Target, alpha-ribazole phosphatase from Pseudomonadota: MPLHSLWLLRHGQSAANAGAVTAEAGASPLTELGRQQASRAALEVGRPPDLVVASPFLRARETAEPILRKWPDTPVETWPIHEFTYLSAAKCAGLDVFQRRPLADAYWQRADPHYCDGDDAESFAEFAQRLRDFDARVRALSGFVVAVGHGQFFHAYRRALAHGLATTPQWMRDFRQADLARPIENGQIVRIGPASLAHG

Starting nanobody: QVQLVESGGGLVQPGGSLRLSCAASGRLPSSYTMNWVRQPPGKGLEWVSGIWNIASYATYADSVEGRFTIIRDNDKKMVYLQMTSLKTEDTAVYYCARTLFYSRKFEYEGQGTQVTVSS

Computed backbone of the complex, before any changes:
């Protein structure tokens, strides 16, 4: 039978979330608070998942570790469910969160789904394709799956389940506004049941 | 489409080092992994190493782990394979290949680069 339960776990607090500068976006480790959040998330996993999937980013892999330690026979895979990387890391080098804010605001005001900010960034259309590929892959699974990933990726996925997914400026603006209003928190689990997946 | 071209092969003695290069004609989407695969004389292709296009998360075949390092340089649109402690068993044509994760198929277009390890 099809996928029975899908849990989306946003990684615990990372060094970058706490204001540290890292040389590579995917290399930010969990803070001590982040490790505590990951351990608390593992307590909520009351039975072995049939599969754990994690993004290739360090903070997601570290967040998955307590679950895998609790259920050591659970298969684990790495999937391209990493965060939306819409700003060029080269352009953001040396900038703190306050200095990056105007760049992010300009990106979302532009709301061009095909704009790519640099060779080290992705367009919204490419991000949307990762969401479609994730959706198609999880629908081919069965049982209980835990996906360990990121706030914007999971928020956009949940929104796409509810409203459809379009590579348009309006979808981008609506998504940005919803994400700013109610972000998925570090260590938060979003539970997707069979009814949400059945509608597509 | 993005073209991938290999270079850097040659003749080297056992225990030696060599760095292979793969030049991409443009950027690849973040869902791709970049891989090295090799074809030893008279044998089929075997996977050597892969790296996520967006992250420094790399994986290796057991036979090369600890000796080979895959490196990505986005600014130069290059992927490298730094090989050390080379063995005669590493003799092969090496290809640079991309894989869209969910397809699980290696896509390579270049002629490969010959690595020969012998005394």
């Amino acid at each position: 039978m099809p996928l029975h339960s899908l849990w989306l776990l946003r990684h615990g607090q990372s060094a970058a979330n706490a204001g540290a500068v890292t040389a590579e976006a995917g290399a930010s480790p969990l803070t001590e608070l982040g490790r505590q959040q990951a351990s608390r998330a593992a307590l909520e996993v009351g039975r072995p998942p049939d599969l754990v999937v994690a993004s290739p980013f360090l903070r997601a892999r570290e967040t998955a570790e307590p679950i895998l330690r609790k259920w050591p026979d659970t298969p684990v895979e790495t999937w391209p469910i990493h965060e939306f990387t819409y700003l060029s890391a080269a352009k953001c080098a040396g900038l703190d969160v306050f200095q990056r804010r105007p760049l992010a605001d300009a990106y979302w005001q532009r709301a061009d789904p095909h704009y790519c900010d640099g060779d080290d960034a992705e367009s919204f259309a490419e991000f949307a394709q990762r969401l479609r590929d994730f959706d198609a892959r999880v629908r081919a699974l069965s049982g209980f799956v835990v996906a360990v990933g990121h706030g914007q990726f999971f928020h956009a996925y949940r929104r796409a389940l509810a409203h459809g997914l379009a590579t348009t400026p309006q979808w981008m603006r609506d998504f940005r506004q919803a994400d700013l209003a109610r972000p998925i928190e570090n260590g938060q689990i979003v539970r997707i049941g069979p009814a949400s997946l059945a509608h597509g | 489409q993005v073209q991938l071209v290999e270079s850097g092969g040659g003749l080297v003695q056992p225990g030696g080092s060599l760095r292979l290069s793969c030049a991409a004609s443009g950027r690849l989407p973040s869902s791709y992994t970049m891989n090295w695969v090799r074809q030893p004389p008279g044998k089929g292709l075997e996977w050597v190493s892969g790296i996520w296009n967006i992250a420094s998360y790399a994986t290796y075949a057991d036979s090369v782990e600890g000796r080979f390092t895959i490196i990505r340089d986005n600014d130069k649109k290059m992927v490298y394979l730094q090989m050390t402690s080379l063995k005669t068993e590493d003799t092969a044509v090496y290809y640079c290949a991309r894989t869209l994760f969910y397809s699980r198929k290696f896509e390579y277009e270049g002629q490969g680069t010959q690595v020969t390890v012998s005394s």

The site centres on target strand residues E77, T78 and W79 and the following loop, P80 to H82. Around them lie P56, F57 and R61, an acidic loop carrying D119 and E122, and helical residues from E126 to R137. Numbering is sequential along each chain, not an antibody scheme. All structures and binding outcomes here are computational estimates, and none has been measured.

Trial 1 swaps W to V at position 52, I to L at 54 and Y to Q at 57, all in CDR2. It badly underperforms the starting template in silico. The original residues cover target P56, F57, R61, T78 to P80 and H82, and the variant has no reliable pose. Losing two aromatic rings is a plausible cause, though no swap is isolated.

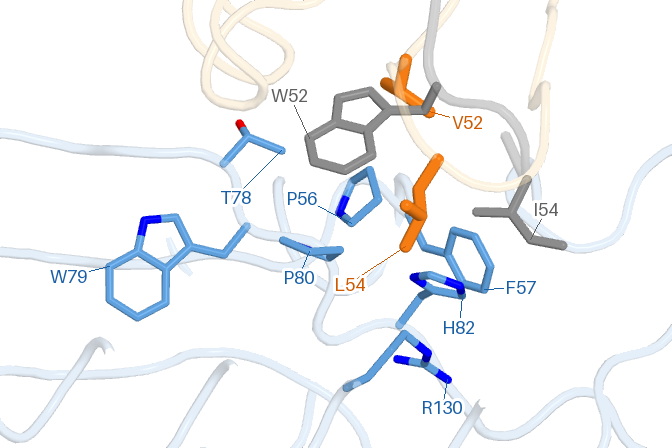
W to V at 52 and I to L at 54, old side chains gray and new orange, with target P56, F57, W79 and H82 in blue. Throughout, dashed lines are the polar contacts of just the one model drawn; the text goes by what most predictions agree on, which may be fewer bonds.

Trial 2, F to G at position 101 in CDR3, is expected to reduce affinity sharply. The ring rests against target W79 and P80, and without it the nanobody cannot be placed confidently. In this template, the loop appears to depend on that packing.

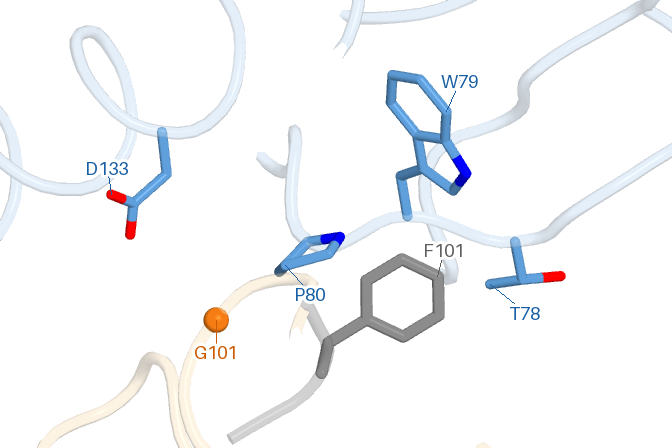
F to G at 101, beside target W79 and P80.

Trial 3 swaps Y to G at position 102 and greatly underperforms in silico. The tyrosine spans target P80, D133 and R137, while glycine yields no convincing complex. A large side chain seems necessary to bridge loop and helix.

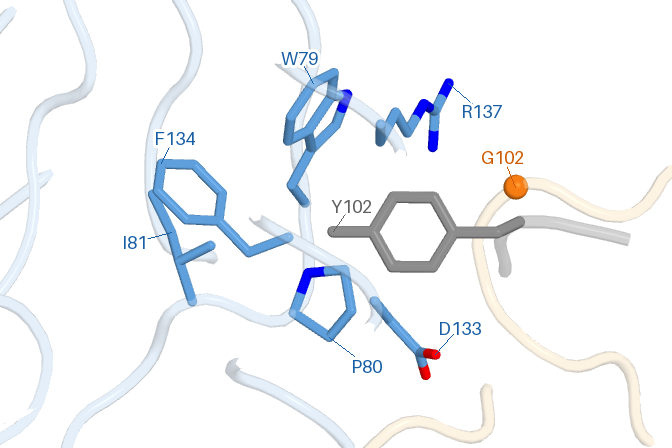
Y to G at 102, beside target P80, D133 and R137.

Trial 4 pairs F to L at position 101 with Y to F at 102, and is expected to reduce affinity. Leucine keeps target P80 but loses W79, while phenylalanine gains target W79 but loses D133. Either shift could carry the cost.

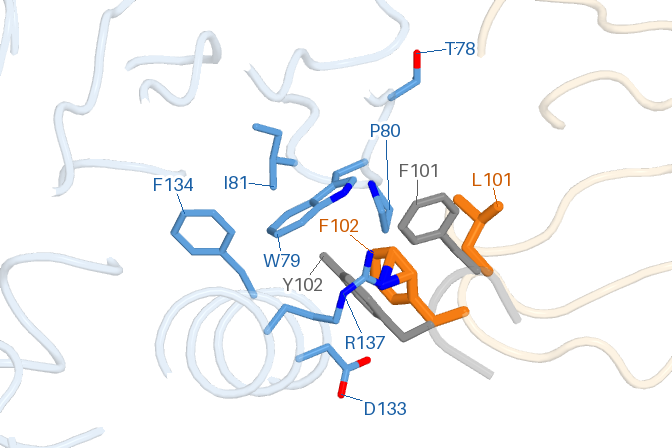
F to L at 101 and Y to F at 102, with target W79, P80 and R137.

Trial 5 swaps R to K at position 27, S to Y at 31 and Y to L at 57. Predicted affinity drops steeply. In the template, binder R27 in CDR1 forms a salt bridge with target E126 and a hydrogen bond to the A121 backbone. Lysine keeps the charge but may not manage both. With three swaps and no trustworthy pose, the cause stays open.

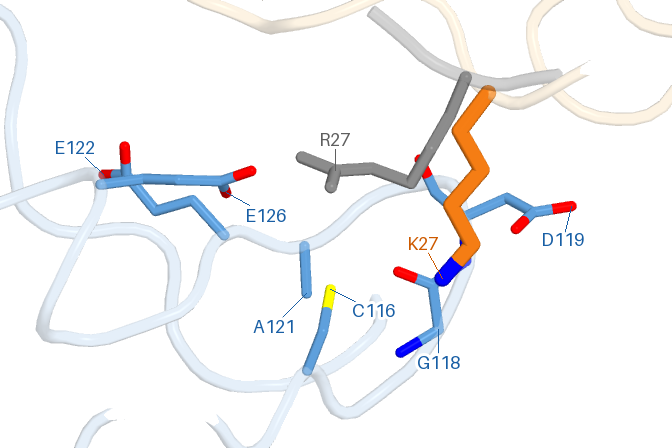
R to K at 27, laid onto the template's pose near target D119, A121 and E126.

Trial 6, L to N at position 100, outperforms in silico and becomes the template. Neither residue touches the target steadily, so contacts do not explain the gain. An effect on CDR3 shape is possible.

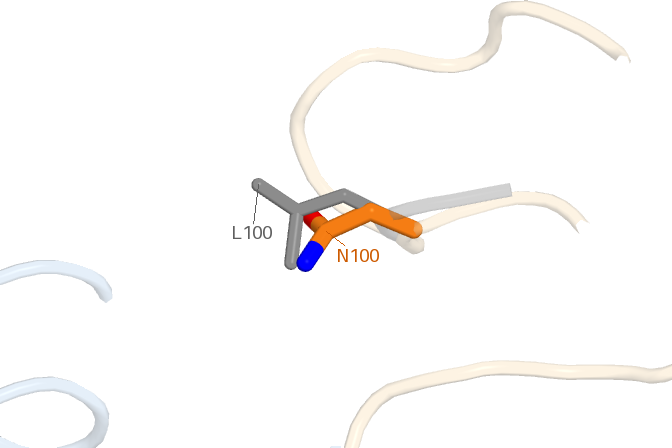
L to N at 100, with no target residue close enough to draw.

Trial 7 combines M to I at position 34 with F to G at 101. The pair is expected to enhance affinity, and both carry forward. Position 34 makes no steady contact, and glycine only grazes target T78 to P80. Binder Y102, however, gains packing against target W79 and a hydrogen bond to the P80 backbone. Given trial 2, glycine seems to work only in context, perhaps letting the loop resettle when the binder has N100 or I34.

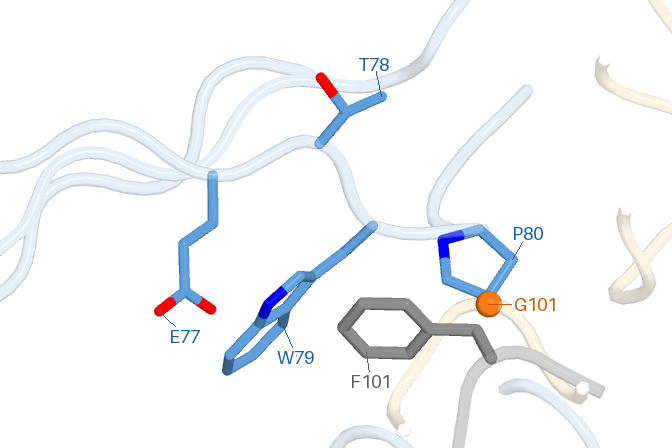
F to G at 101, beside target E77, T78, W79 and P80.

Trial 8 swaps S to D at position 30 and I to Y at 54, and underperforms by a wide margin in silico. Serine hydrogen bonds to target H82 and E122, and isoleucine fits against target F57, H82 and T85. No dependable pose remains. Added charge, added bulk or both may be responsible.

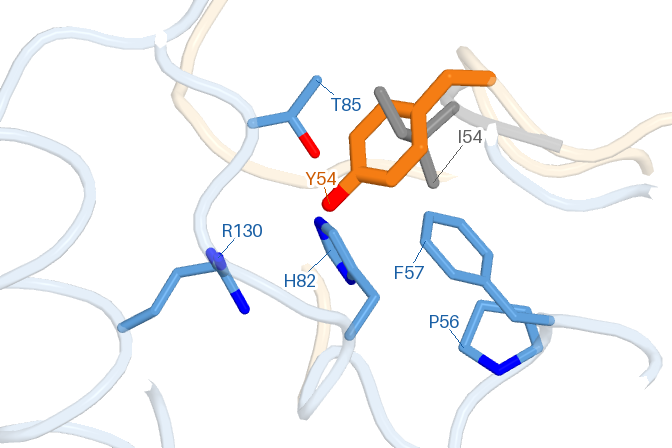
I to Y at 54, laid onto the template's pose near target F57, H82 and T85.

Trial 9, Y to Q at position 57, is expected to reduce affinity. The tyrosine lies across target P56, R61 and T78. Glutamine keeps R61 and hydrogen bonds to T78 but loses P56, suggesting that a polar bond does not replace the ring's broad packing.

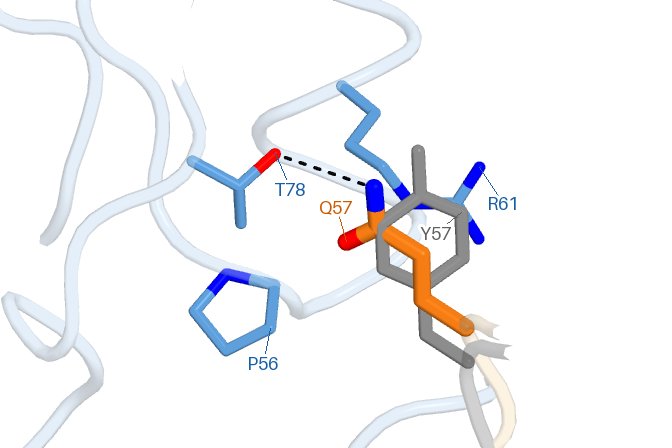
Y to Q at 57, with target P56, R61 and T78.

Trial 10 swaps N to P at position 53, S to G at 56 and Y to F at 102. It outperforms in silico, and all three enter the template. Position 53 has no steady contact, and glycine gives up the serine's hydrogen bonds to target E24. Binder F102 stays among target W79, P80, I81, D133 and F134, trading hydrogen bonds to the P80 and R130 backbones for one from its own backbone to R137. Proline and glycine may suit the CDR2 turn, but the credit cannot be divided.

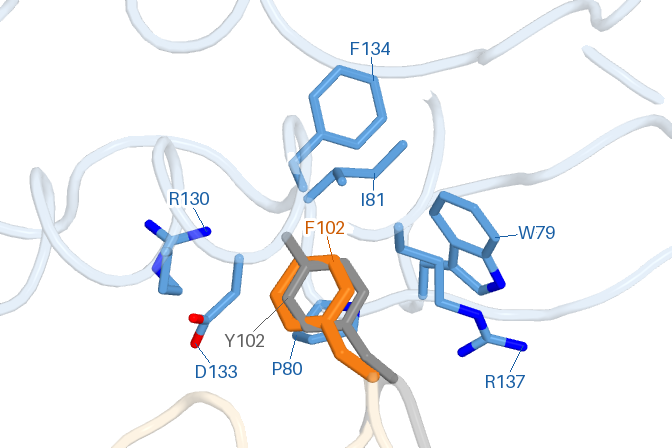
Y to F at 102, among target W79, P80, I81, F134 and R137.

Trial 11 swaps R to I at position 27, S to F at 31 and Y to V at 57. A large reduction in affinity is expected. Isoleucine touches target D119 but loses the bonds to E126 and A121. Phenylalanine meets only target P80 and R130, as serine does, and valine scarcely reaches target P56 and R61. The lost bonds and packing probably both matter.

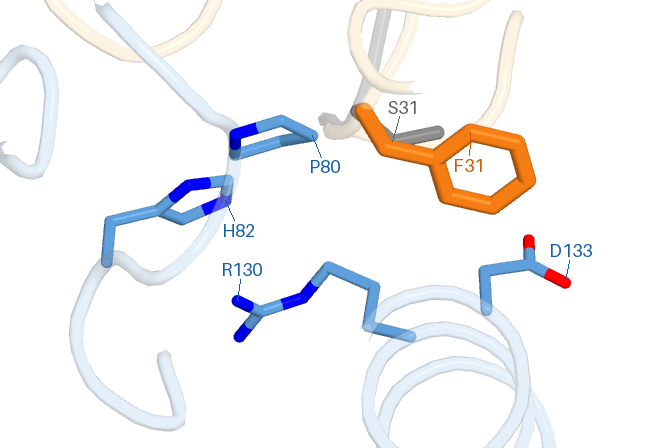
S to F at 31, beside target P80, H82 and R130.

Trial 12 swaps R to Y at position 27, S to A at 30 and S to Y at 31, and severely underperforms in silico. The side chains that bond to target A121, E126 and H82 are gone, and the pose becomes uncertain. CDR1 appears to need its polar contacts, though crowding at 31 may contribute.

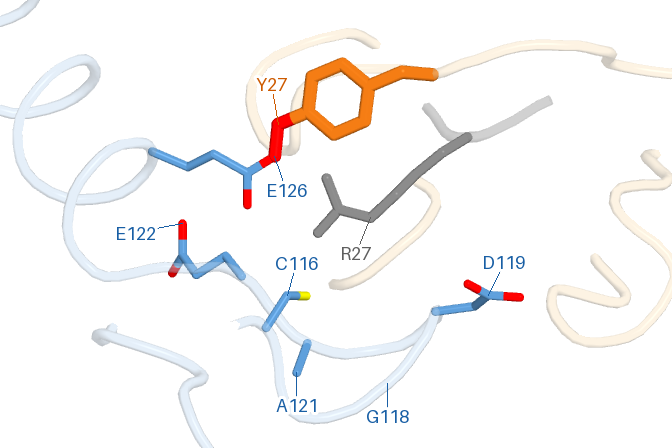
R to Y at 27, near target D119, A121 and E126.

Trial 13 swaps S to R at position 30, F to N at 102 and R to Y at 104. It is expected to reduce affinity greatly. The new arginine hydrogen bonds to the target D120 backbone, but binder positions 102 and 104 lose all steady contact. Losing the aromatic packing and the salt bridge from binder R104 to target E77 likely outweighs that bond.

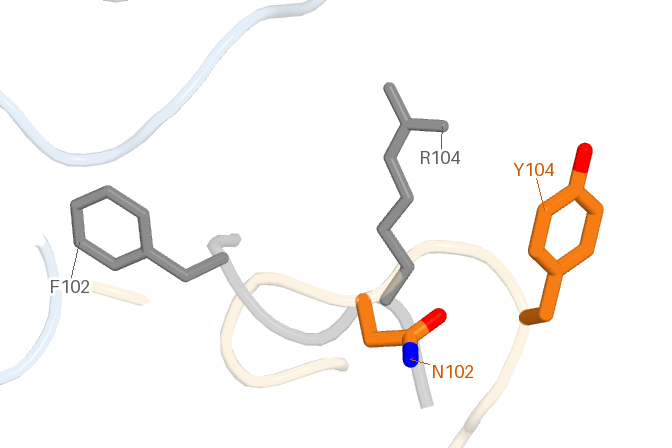
F to N at 102 and R to Y at 104, with the old binder laid onto the new pose and no target residue close enough to draw.

Trial 14, S to D at position 30 alone, underperforms heavily in silico. Aspartate still hydrogen bonds to target H82, but binder S31 loses target P80 and R130, and binder W52 loses target W79. A negative charge near target E122 may push the interface out of position.

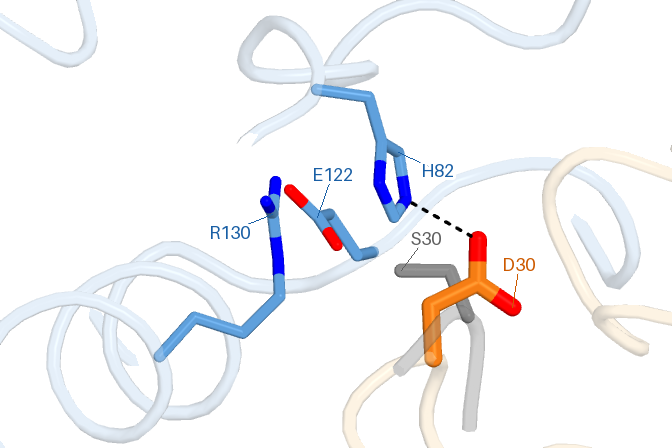
S to D at 30, with target H82, E122 and R130.

Trial 15 pairs F to Y at position 102 with E to D at 107. Predicted affinity is essentially unchanged, and the template stays. Tyrosine occupies much the same pocket and restores hydrogen bonds to the target P80 and R130 backbones, while position 107 has no steady contact. The ring seems to matter more than its hydroxyl.

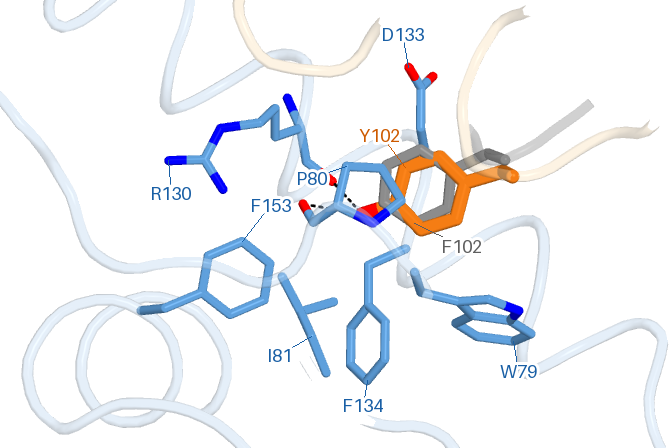
F to Y at 102, among target W79, P80, I81, R130 and F134.

Trial 16 swaps G to L at position 101, F to Y at 102 and R to S at 104, and underperforms in silico. Leucine settles against target W79, P80 and R137, but the neighbouring ring keeps only target D133 and R137. Serine loses the salt bridge to target E77. That loss, the displaced ring or both may explain the decline.

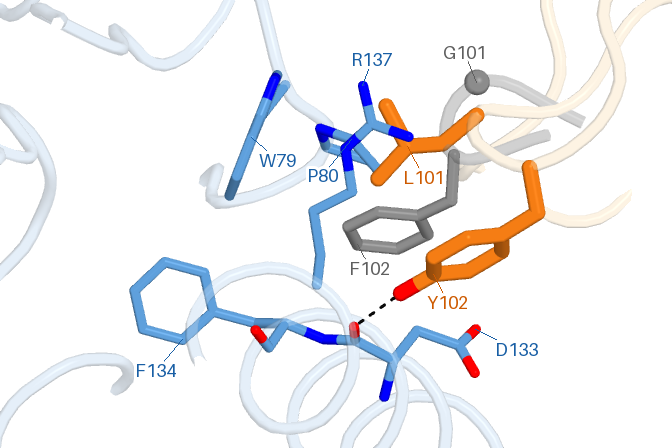
G to L at 101 and F to Y at 102, with the old binder laid onto the new pose near target W79, P80 and R137.

The best design, from trial 10, far outperforms the start in silico and has a confidently predicted interface. It carries I34, P53, G56, N100, G101 and F102: QVQLVESGGGLVQPGGSLRLSCAASGRLPSSYTINWVRQPPGKGLEWVSGIWPIAGYATYADSVEGRFTIIRDNDKKMVYLQMTSLKTEDTAVYYCARTNGFSRKFEYEGQGTQVTVSS

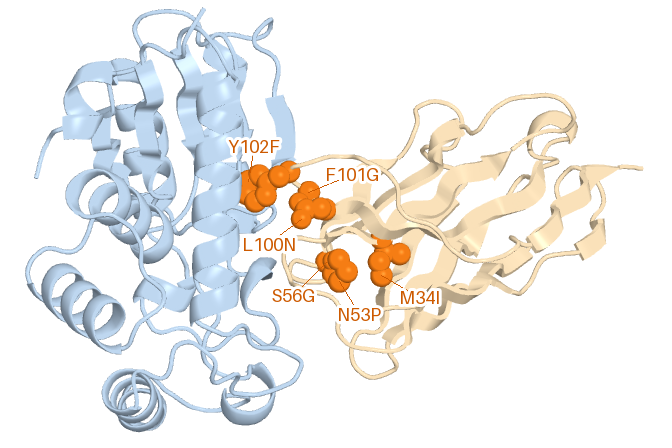
The final complex, target pale blue and binder pale orange, with side chains that differ from the start as orange spheres.

The predictions favor an aromatic ring, F or Y, at binder position 102, seated between target W79 to I81 and the helix bearing F134. In CDR2, they favor aromatic W52 and Y57 with aliphatic I54, covering the target surface around P56, F57 and T78. At the edges, the best design pairs binder R27, R72, K77 and R104 with target E126, E24, D119 and E77 respectively, though none is tested alone. A small, neutral hydrogen bonder at binder position 30 suits target H82.

Away from direct contact, the predictions favor N over L at binder position 100, and favor G101 only in designs that also carry N100 and I34. They disfavor aspartate at 30, losing the ring at 57 or 102, and combinations that replace R27 while adding bulk at 31.